# Supplementary Note: Side-Chain Replacements in a Minibinder Against an ARID Domain

## Target and site

The target was an ARID domain-containing protein from Spiralia; ARID domains are best known for binding DNA. The chain modelled may be one domain of a longer protein.

Target sequence: LKQLYELSDDPKRKNFLDDLFSFMQKRGTPVNRIPIMAKQTLDLYELFQLVVSKGGLVEVINKKLWREVTKGLNLPSSITSAAFTLRTQYMKYLYPYECERLKLSTLSELQYAVDGNR

The site combined helical and loop surfaces. Its nonpolar part included Phe84, Met91, Tyr95, Leu107, Leu110 and Val114. Around these lay charged residues, mostly basic: Arg27, Arg33, Arg87 and Lys92, with Asp115 as an acidic exception. Pro35, Ile36, Met37 and Ala38 formed a loop at one edge.

## Starting design

The binder was a 70-residue minibinder that met the target through its first two helices.

Starting design: SEEDEFRRRLFARKYKEEMIEVLREALGLPDEEFEEIIELIEEWIPYYSEEDAEELRRLIESVKEAYARQ

Co-folded model of the target and the binder:
């Protein structure tokens, strides 16, 4: 996990990662390994900031913004594979934290976004 | 938790077709990326119906075999 702390000099990165890992451990879903994408450490801090800047996971799903998130992370993967990976990893590592700390959506809103995207 | 399980089943059901497309595209990935994608997809198998899970397992096996022959 140390690699995540070293991805930039932003002092807010350490504060975010400390809080995220503590939260997930107390929740019983500890972050035990570094998420990797395209041979690169997936930058959970930058991913979180990008999704939150767009209104949170539910807004990204509703407005189909995964391409913009992928571009913001400078990932070389295809759009299909990259969007799938980012969405599943956000759901796994970041969405519970987003709900608790920022309350940008509820379970009902997520369900509606997933079921009702027509 | 129950909410986590519900969210994962909902998510899995909605994105099954995308997961299949990702599996087919995986044949063109470098070895490390192929392994990562397969592991990610396999994590989601428990959240599908038995019928869909069996279909996905067969596809995964087929893709692994095709990849190994390259």
């Amino acid at each position: 996990l140390k690699q995540l702390y070293e991805l930039s000099d932003d002092p807010k990165r350490k504060n975010f990662l400390d809080d995220l890992f503590s939260f997930m451990q107390k929740r019983g879903t500890p972050v035990n390994r570094i998420p990797i994408m395209a041979k690169q450490t997936l930058d959970l801090y930058e991913l979180f900031q990008l999704v939150v800047s767009k209104g949170g996971l539910v807004e990204v799903i509703n407005k189909k913004l995964w391409r913009e998130v992928t571009k913001g992370l400078n990932l070389p993967s295809s759009i299909t594979s990259a969007a799938f990976t980012l969405r599943t990893q956000y759901m796994k590592y970041l969405y519970p934290y987003e709900c608790e700390r920022l309350k940008l959506s509820t379970l009902s809103e997520l369900q509606y976004a997933v079921d009702g995207n027509r | 938790s129950e909410e986590d399980e519900f969210r994962r089943r909902l998510f899995a059901r909605k994105y099954k077709e995308e997961m299949i497309e990702v599996l087919r595209e995986a044949l063109g990935l470098p070895d490390e990326e192929f392994e990562e994608i397969i592991e990610l997809i396999e994590e989601w198998i428990p959240y599908y119906s038995e019928e869909d899970a069996e279909e996905l397992r067969r596809l995964i096996e087929s893709v692994k075999e095709a990849y190994a022959r390259q």

On helix 1, binder residues Phe6, Arg7, Leu10 and Phe11 covered the nonpolar surface around target Leu107, Leu110, Met91 and Val114, while Met19 and Val22 lay against Phe84. Binder acids paired with target bases: Asp4 with Arg27, Glu18 with Arg87, Glu39 with Arg33 and Glu43 with Lys92.

All structures and all verdicts on binding in this note were computed from models, not measured. Each candidate was compared with the reference, meaning the best design so far, and its replacements were carried forward only if it came out ahead.

## F11L

Replacing Phe11 on helix 1 with leucine gave a candidate that came out behind the starting design in the prediction. Phe11 had contacted target Arg87, Thr88 and Met91; Leu11 kept only Met91. Nearby, binder Arg7 lost Met91, Tyr95 and Leu110. The smaller, non-aromatic side chain probably covered too little of this surface.

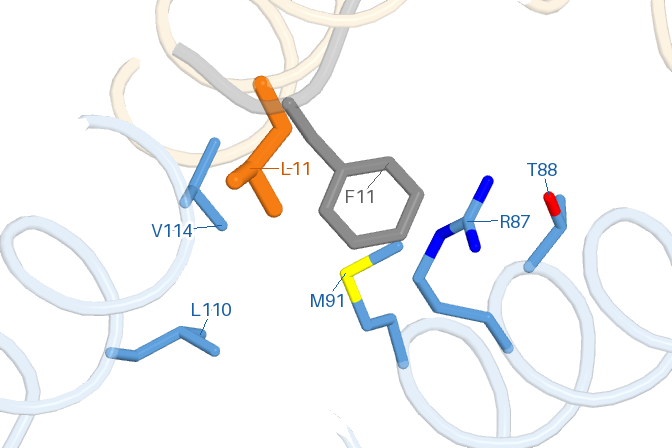
Close-up of F11L, with the old side chain in gray, the new one in orange and target residues Arg87, Thr88, Met91, Leu110 and Val114 in blue. In every panel, a dashed line is a polar contact in that particular model; the text goes by what most predictions agree on, which may be fewer bonds.

## L10S

Serine in place of Leu10, also on helix 1, was expected to reduce affinity. Leu10 had rested against target Gln111 and Val114, whereas the model gave Ser10 no reliably placed contacts. A small polar side chain offers little to a nonpolar neighbor such as Val114, which may explain the result.

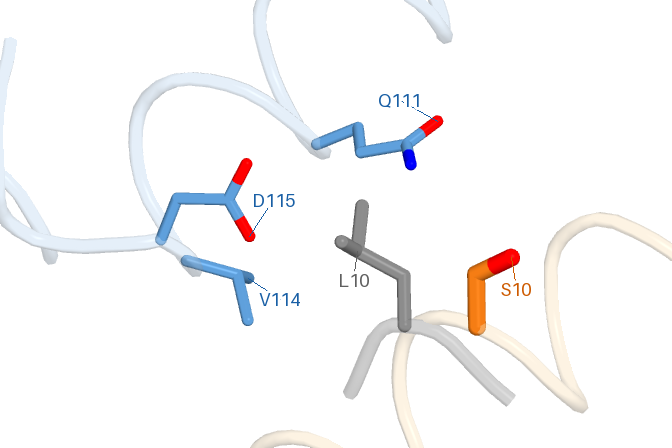
Close-up of L10S beside target residues Gln111, Val114 and Asp115.

## E3K

With lysine replacing Glu3, near the start of helix 1, the candidate came out behind the reference. Glu3 had lain against target Leu107; Lys3 could not be placed with confidence. The charge reversal probably suited this end of the helix poorly, since binder Asp4 was pairing there with the basic target residue Arg27.

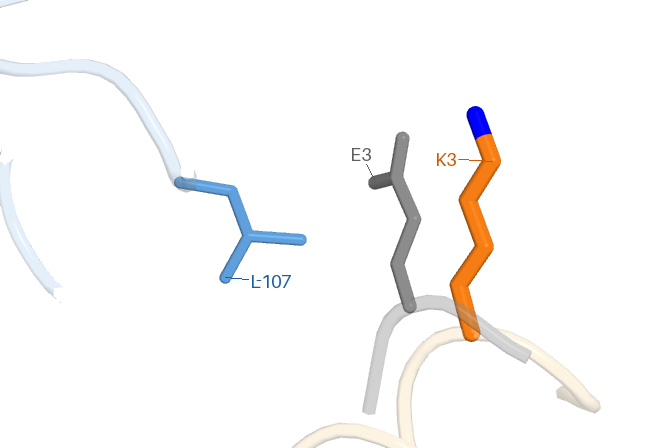
Close-up of E3K beside target residue Leu107.

## M19W

Tryptophan at helix 1 position 19, in place of methionine, was predicted to weaken binding. Met19 had contacted target Phe84, and no dependable contact was modelled for Trp19. The larger side chain may have been hard to accommodate, but the contacts do not settle the cause.

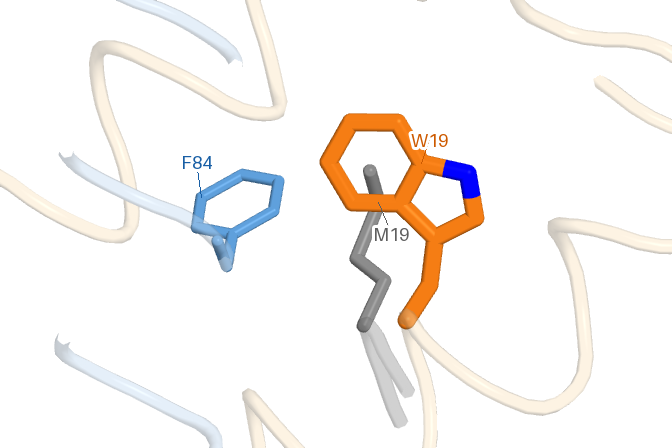
Close-up of M19W beside target residue Phe84.

## L10N

Asparagine was next placed at position 10, and this candidate too came out behind in the prediction. Leu10's contacts with target Gln111 and Val114 again had no confidently modelled successor. Like serine, asparagine is polar, and it probably could not replace leucine's nonpolar contact with Val114.

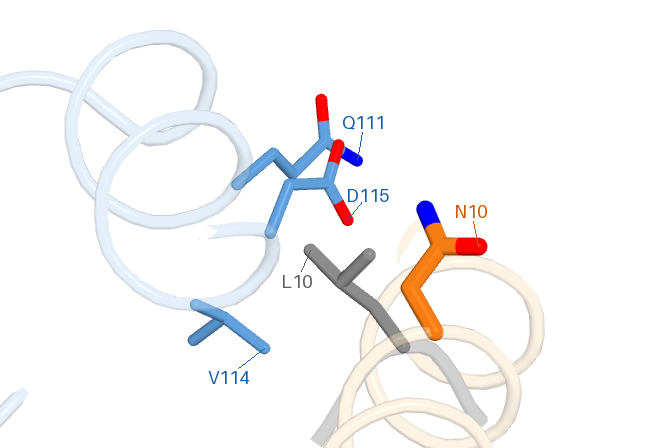
Close-up of L10N beside target residues Gln111, Val114 and Asp115.

## R7E/F11L

This candidate joined glutamate at position 7 to leucine at position 11, and it was expected to reduce affinity. Arg7 had sat close to target Arg27, a like charge, while its side chain lay along Met91, Tyr95, Leu107 and Leu110. Neither new side chain was confidently placed. F11L had already fallen behind alone, so the contribution of R7E remained unresolved.

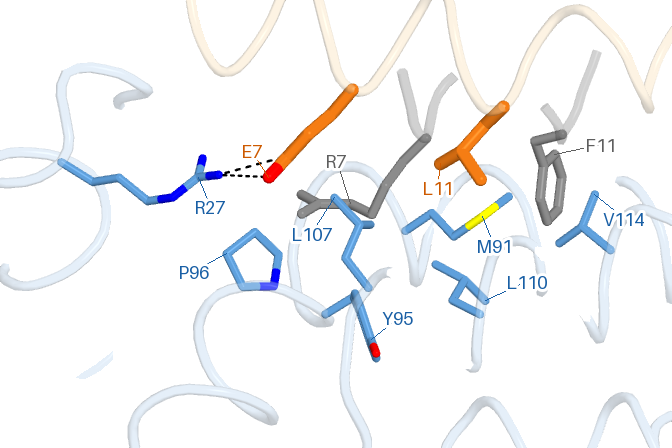
Close-up of R7E/F11L beside target residues Arg27, Met91, Tyr95, Pro96, Leu107, Leu110 and Val114.

## E36T

Threonine replaced Glu36 on helix 2, and the candidate came out ahead of the reference. Glu36 had touched target Ile36; Thr36 rested on the neighboring Pro35 instead. Elsewhere, binder Phe11 gained Val114, while Glu18 and Leu40 lost contact with Phe84. Removing a charge from beside nonpolar loop residues is a plausible reason for the gain. E36T was carried forward.

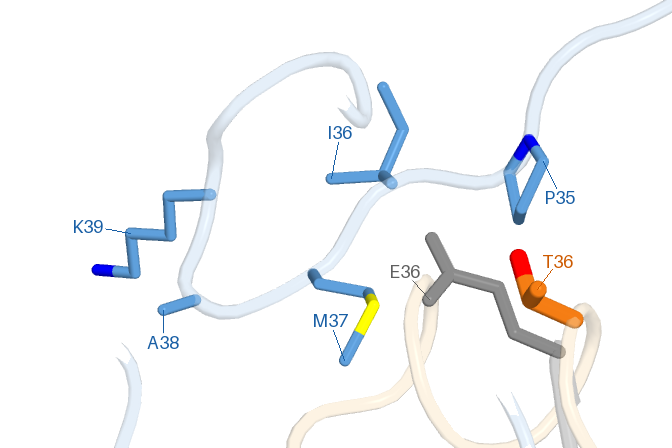
Close-up of E36T beside target residues Pro35, Ile36, Met37, Ala38 and Lys39.

## R7M/R8F

Two neighboring arginines on helix 1 were replaced, Arg7 by methionine and Arg8 by phenylalanine, and the pair was expected to enhance affinity. Met7 kept Arg7's contacts with target Met91, Tyr95, Leu107 and Leu110. It gave up a side-chain hydrogen bond to the backbone of Met91, but also the like charge near Arg27. Arg8 had made only slight contact with Met91 and Lys92, against which Phe8 settled more fully. Nonpolar side chains probably suited this surface better, although the two effects could not be separated. Both replacements were carried forward.

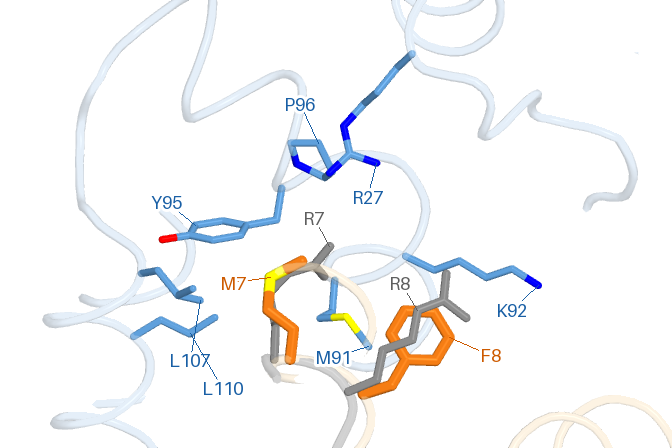
Close-up of R7M/R8F beside target residues Arg27, Met91, Lys92, Tyr95, Pro96, Leu107 and Leu110.

## I37V

Valine in place of Ile37 on helix 2 left the candidate behind the reference in the prediction. Ile37 had only grazed target Thr85, and Val37 only grazed Ser81. Binder Glu18 also lost its contact with Phe84. These small changes do not clearly explain the outcome.

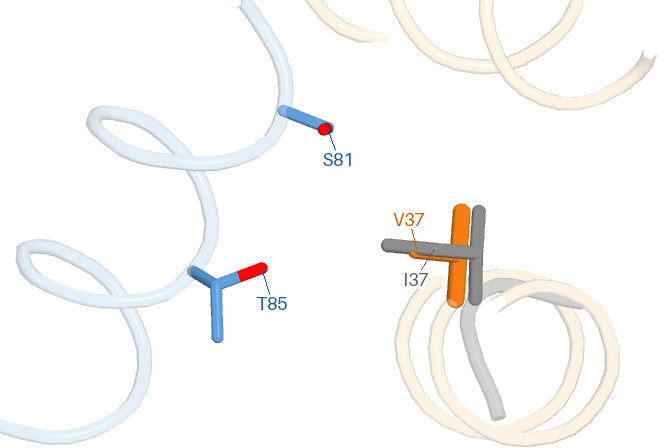
Close-up of I37V beside target residues Ser81 and Thr85.

## E39R

Reversing the charge at helix 2 position 39, from glutamate to arginine, was expected to reduce affinity. Glu39 had formed a salt bridge with target Arg33; Arg39 lay against the same residue with a like charge. Farther away, binder Met7 exchanged Tyr95 for Gln111, and Arg13 lost its salt bridge with Asp115. The lost charge pairing was a plausible cost, but the distant losses may have mattered as well.

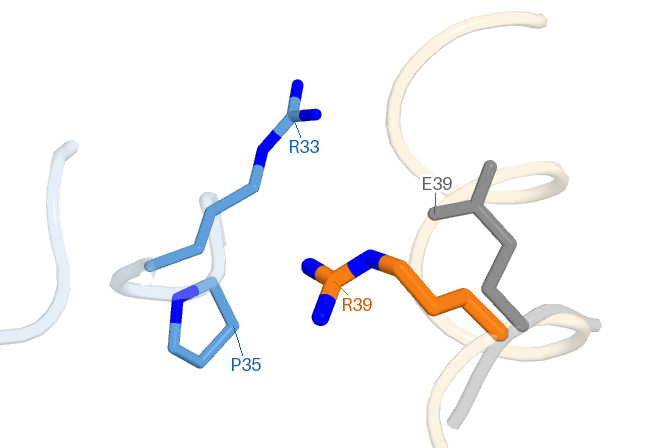
Close-up of E39R beside target residues Arg33 and Pro35.

## K14R/E39R

Arginine was introduced at both position 14 and position 39, and the candidate came out behind. Arg14 kept Lys14's contact with target Val114 and added a side-chain hydrogen bond to that residue's backbone, but it also approached the like-charged Arg118. Arg39 again faced Arg33, and the salt bridge between binder Arg13 and Asp115 was again absent. Whatever K14R contributed, it did not make the pair favorable.

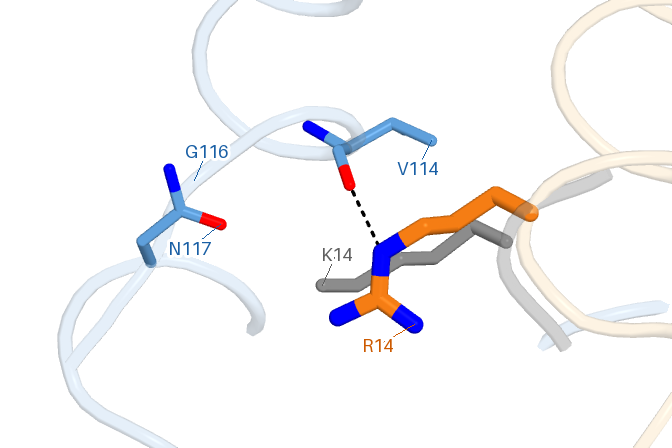
Close-up of K14R, from the double replacement, beside target residues Val114, Gly116 and Asn117.

## E39R/E43D

Arginine at position 39 was combined with aspartate at position 43, and the candidate came out far behind the reference. Glu43 had formed a salt bridge with target Lys92; in its place, Asp43 made a hydrogen bond to Lys92 through its own backbone. Binder Phe11 also lost Leu110 and Val114, though it gained Thr88. The shorter acid may have reached Lys92 less well, but E43D was not tested alone.

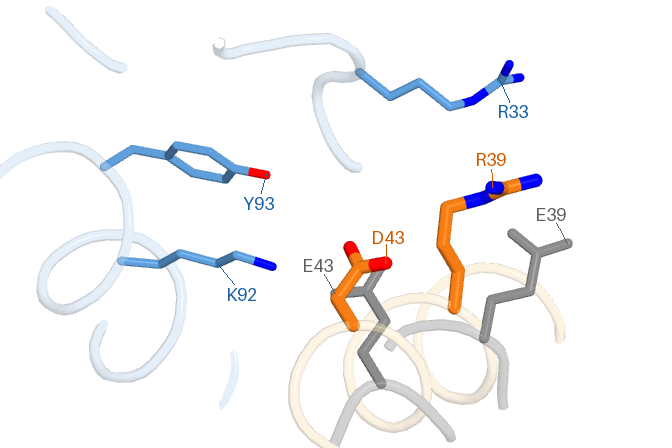
Close-up of E39R/E43D beside target residues Arg33, Lys92 and Tyr93.

## F11Y

Tyrosine at position 11 was predicted to bind less well than the reference's phenylalanine. Tyr11 gained a hydrogen bond to target Arg87 and a contact with Thr88, and it kept Met91, but it lost Leu110 and Val114. The added hydroxyl probably did not repay the loss of nonpolar contact. Several charge pairings also shifted elsewhere, so the cause was not purely local.

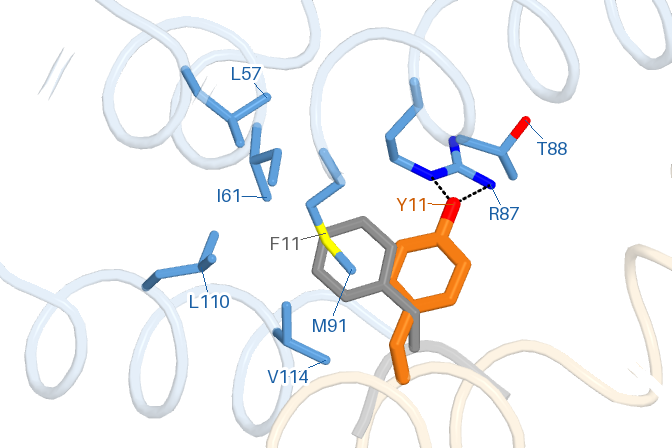
Close-up of F11Y beside target residues Leu57, Ile61, Arg87, Thr88, Met91, Leu110 and Val114.

## V22F

Phenylalanine in place of Val22 on helix 1 was expected to reduce affinity by a large margin. Val22 had touched target Thr80, Ser81 and Phe84; Phe22 kept the last two and lost Thr80. Binder Glu18 also lost Phe84. The bulkier ring was probably harder to accommodate here.

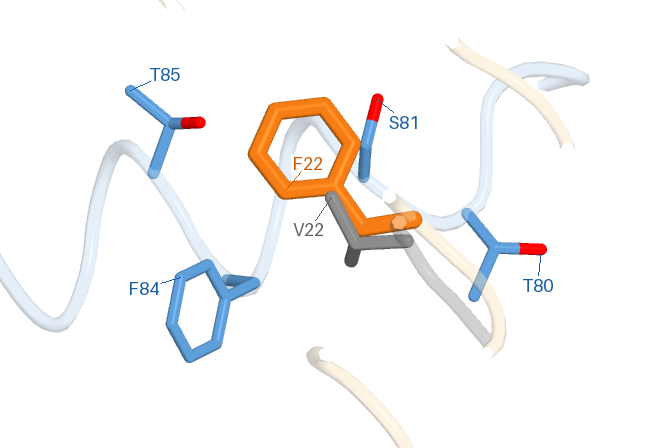
Close-up of V22F beside target residues Thr80, Ser81, Phe84 and Thr85.

## W44F

At helix 2 position 44, phenylalanine replaced tryptophan, and the candidate came out ahead in the prediction. Phe44 kept both of Trp44's contacts, target Thr88 and Met91. Elsewhere, binder Glu3 gained a salt bridge with Arg27 and Tyr15 gained Val114, while Glu33 lost a hydrogen bond to the backbone of Lys39. The smaller aromatic ring apparently sufficed at this spot. W44F was carried forward.

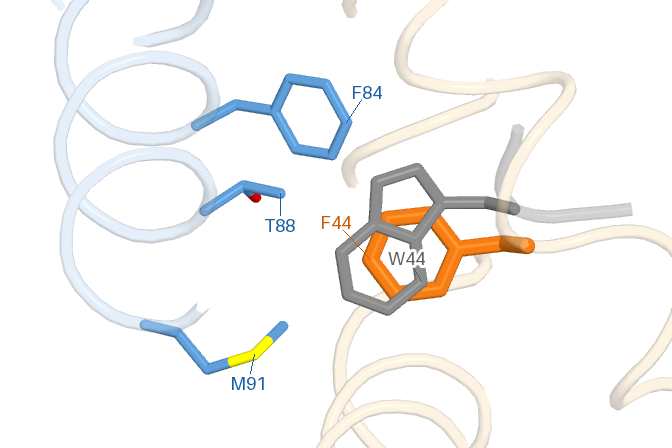
Close-up of W44F beside target residues Phe84, Thr88 and Met91.

## F11Y, with Phe44

Tyrosine was tried again at position 11, now in the reference containing Phe44, and it was again expected to reduce affinity. Its side chain formed a hydrogen bond to the backbone of target Arg87 and kept contact with Arg87 and Met91. As before, Leu110 and Val114 were lost, and binder Phe44 also lost Met91. Reduced nonpolar contact remained the likeliest reason.

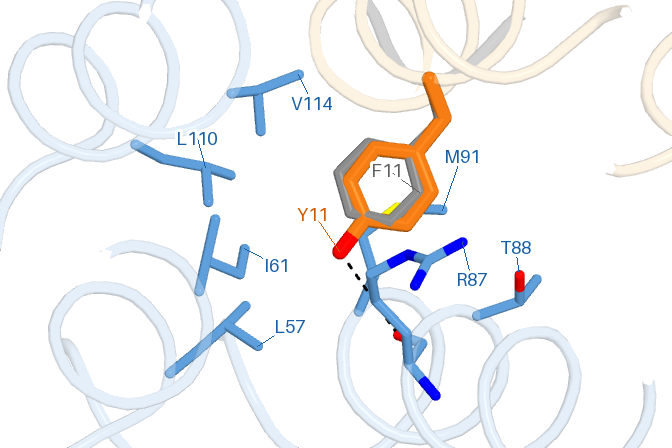
Close-up of F11Y, in the design with Phe44, beside target residues Leu57, Ile61, Arg87, Thr88, Met91, Leu110 and Val114.

## E39R, with Phe44

Arginine was also retried at position 39, and the candidate came out level with the reference, so Glu39 was kept. The salt bridge with target Arg33 once more gave way to a like-charged contact, this time with no other contact changes noted. The local charge swap alone therefore seemed to cost little in this setting.

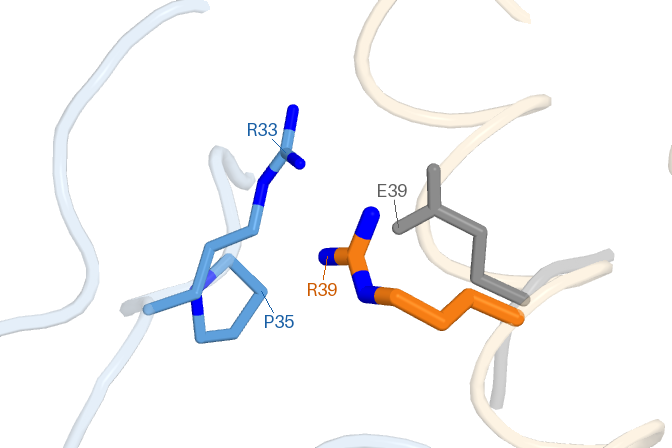
Close-up of E39R, in the design with Phe44, beside target residues Arg33 and Pro35.

## Final design

The best design overall carried R7M/R8F/E36T/W44F and was predicted to bind far better than the starting design.

Final design: SEEDEFMFRLFARKYKEEMIEVLREALGLPDEEFETIIELIEEFIPYYSEEDAEELRRLIESVKEAYARQ

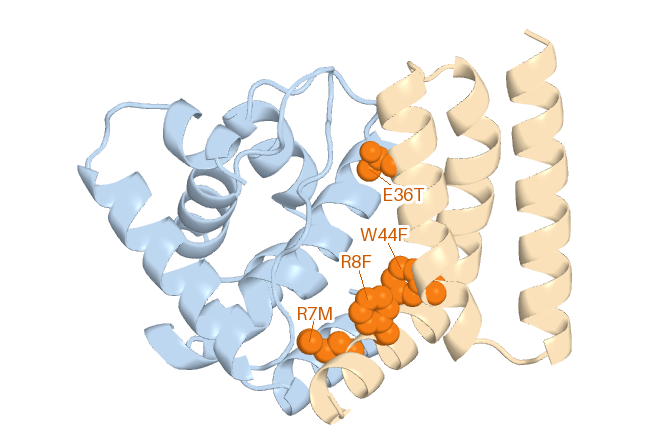
The whole final complex, with the target in pale blue, the binder in pale orange and the side chains that differ from the start as orange spheres.

## What this target wants from a binder

The predictions favor a nonpolar face on helix 1. Phenylalanine at position 11 was preferred to both leucine and tyrosine, apparently because it combines aromatic bulk with contact to target Met91, Leu110 and Val114. Position 10 calls for leucine rather than a small polar residue. Methionine at 7 and phenylalanine at 8 were favorable together, but their separate shares are unknown.

Near target Phe84, size seems to matter: methionine at 19 and valine at 22 were preferred to larger aromatic residues. On helix 2, phenylalanine at 44 was favored over tryptophan, threonine at 36 over glutamate beside the nonpolar loop, and isoleucine at 37 over valine, the last without a clear reason.

Acidic residues suit the basic rim. Glutamate was preferred to lysine at position 3, and glutamate at 43 pairs with Lys92, though its replacement by aspartate was tested only alongside E39R. Glutamate at 39 is a reasonable choice opposite Arg33, but the evidence is mixed, since arginine there fell behind in one setting and drew level in another.

The predictions advise against polar substitutions in the nonpolar face, oversized rings near Phe84, and positive charge near Arg27.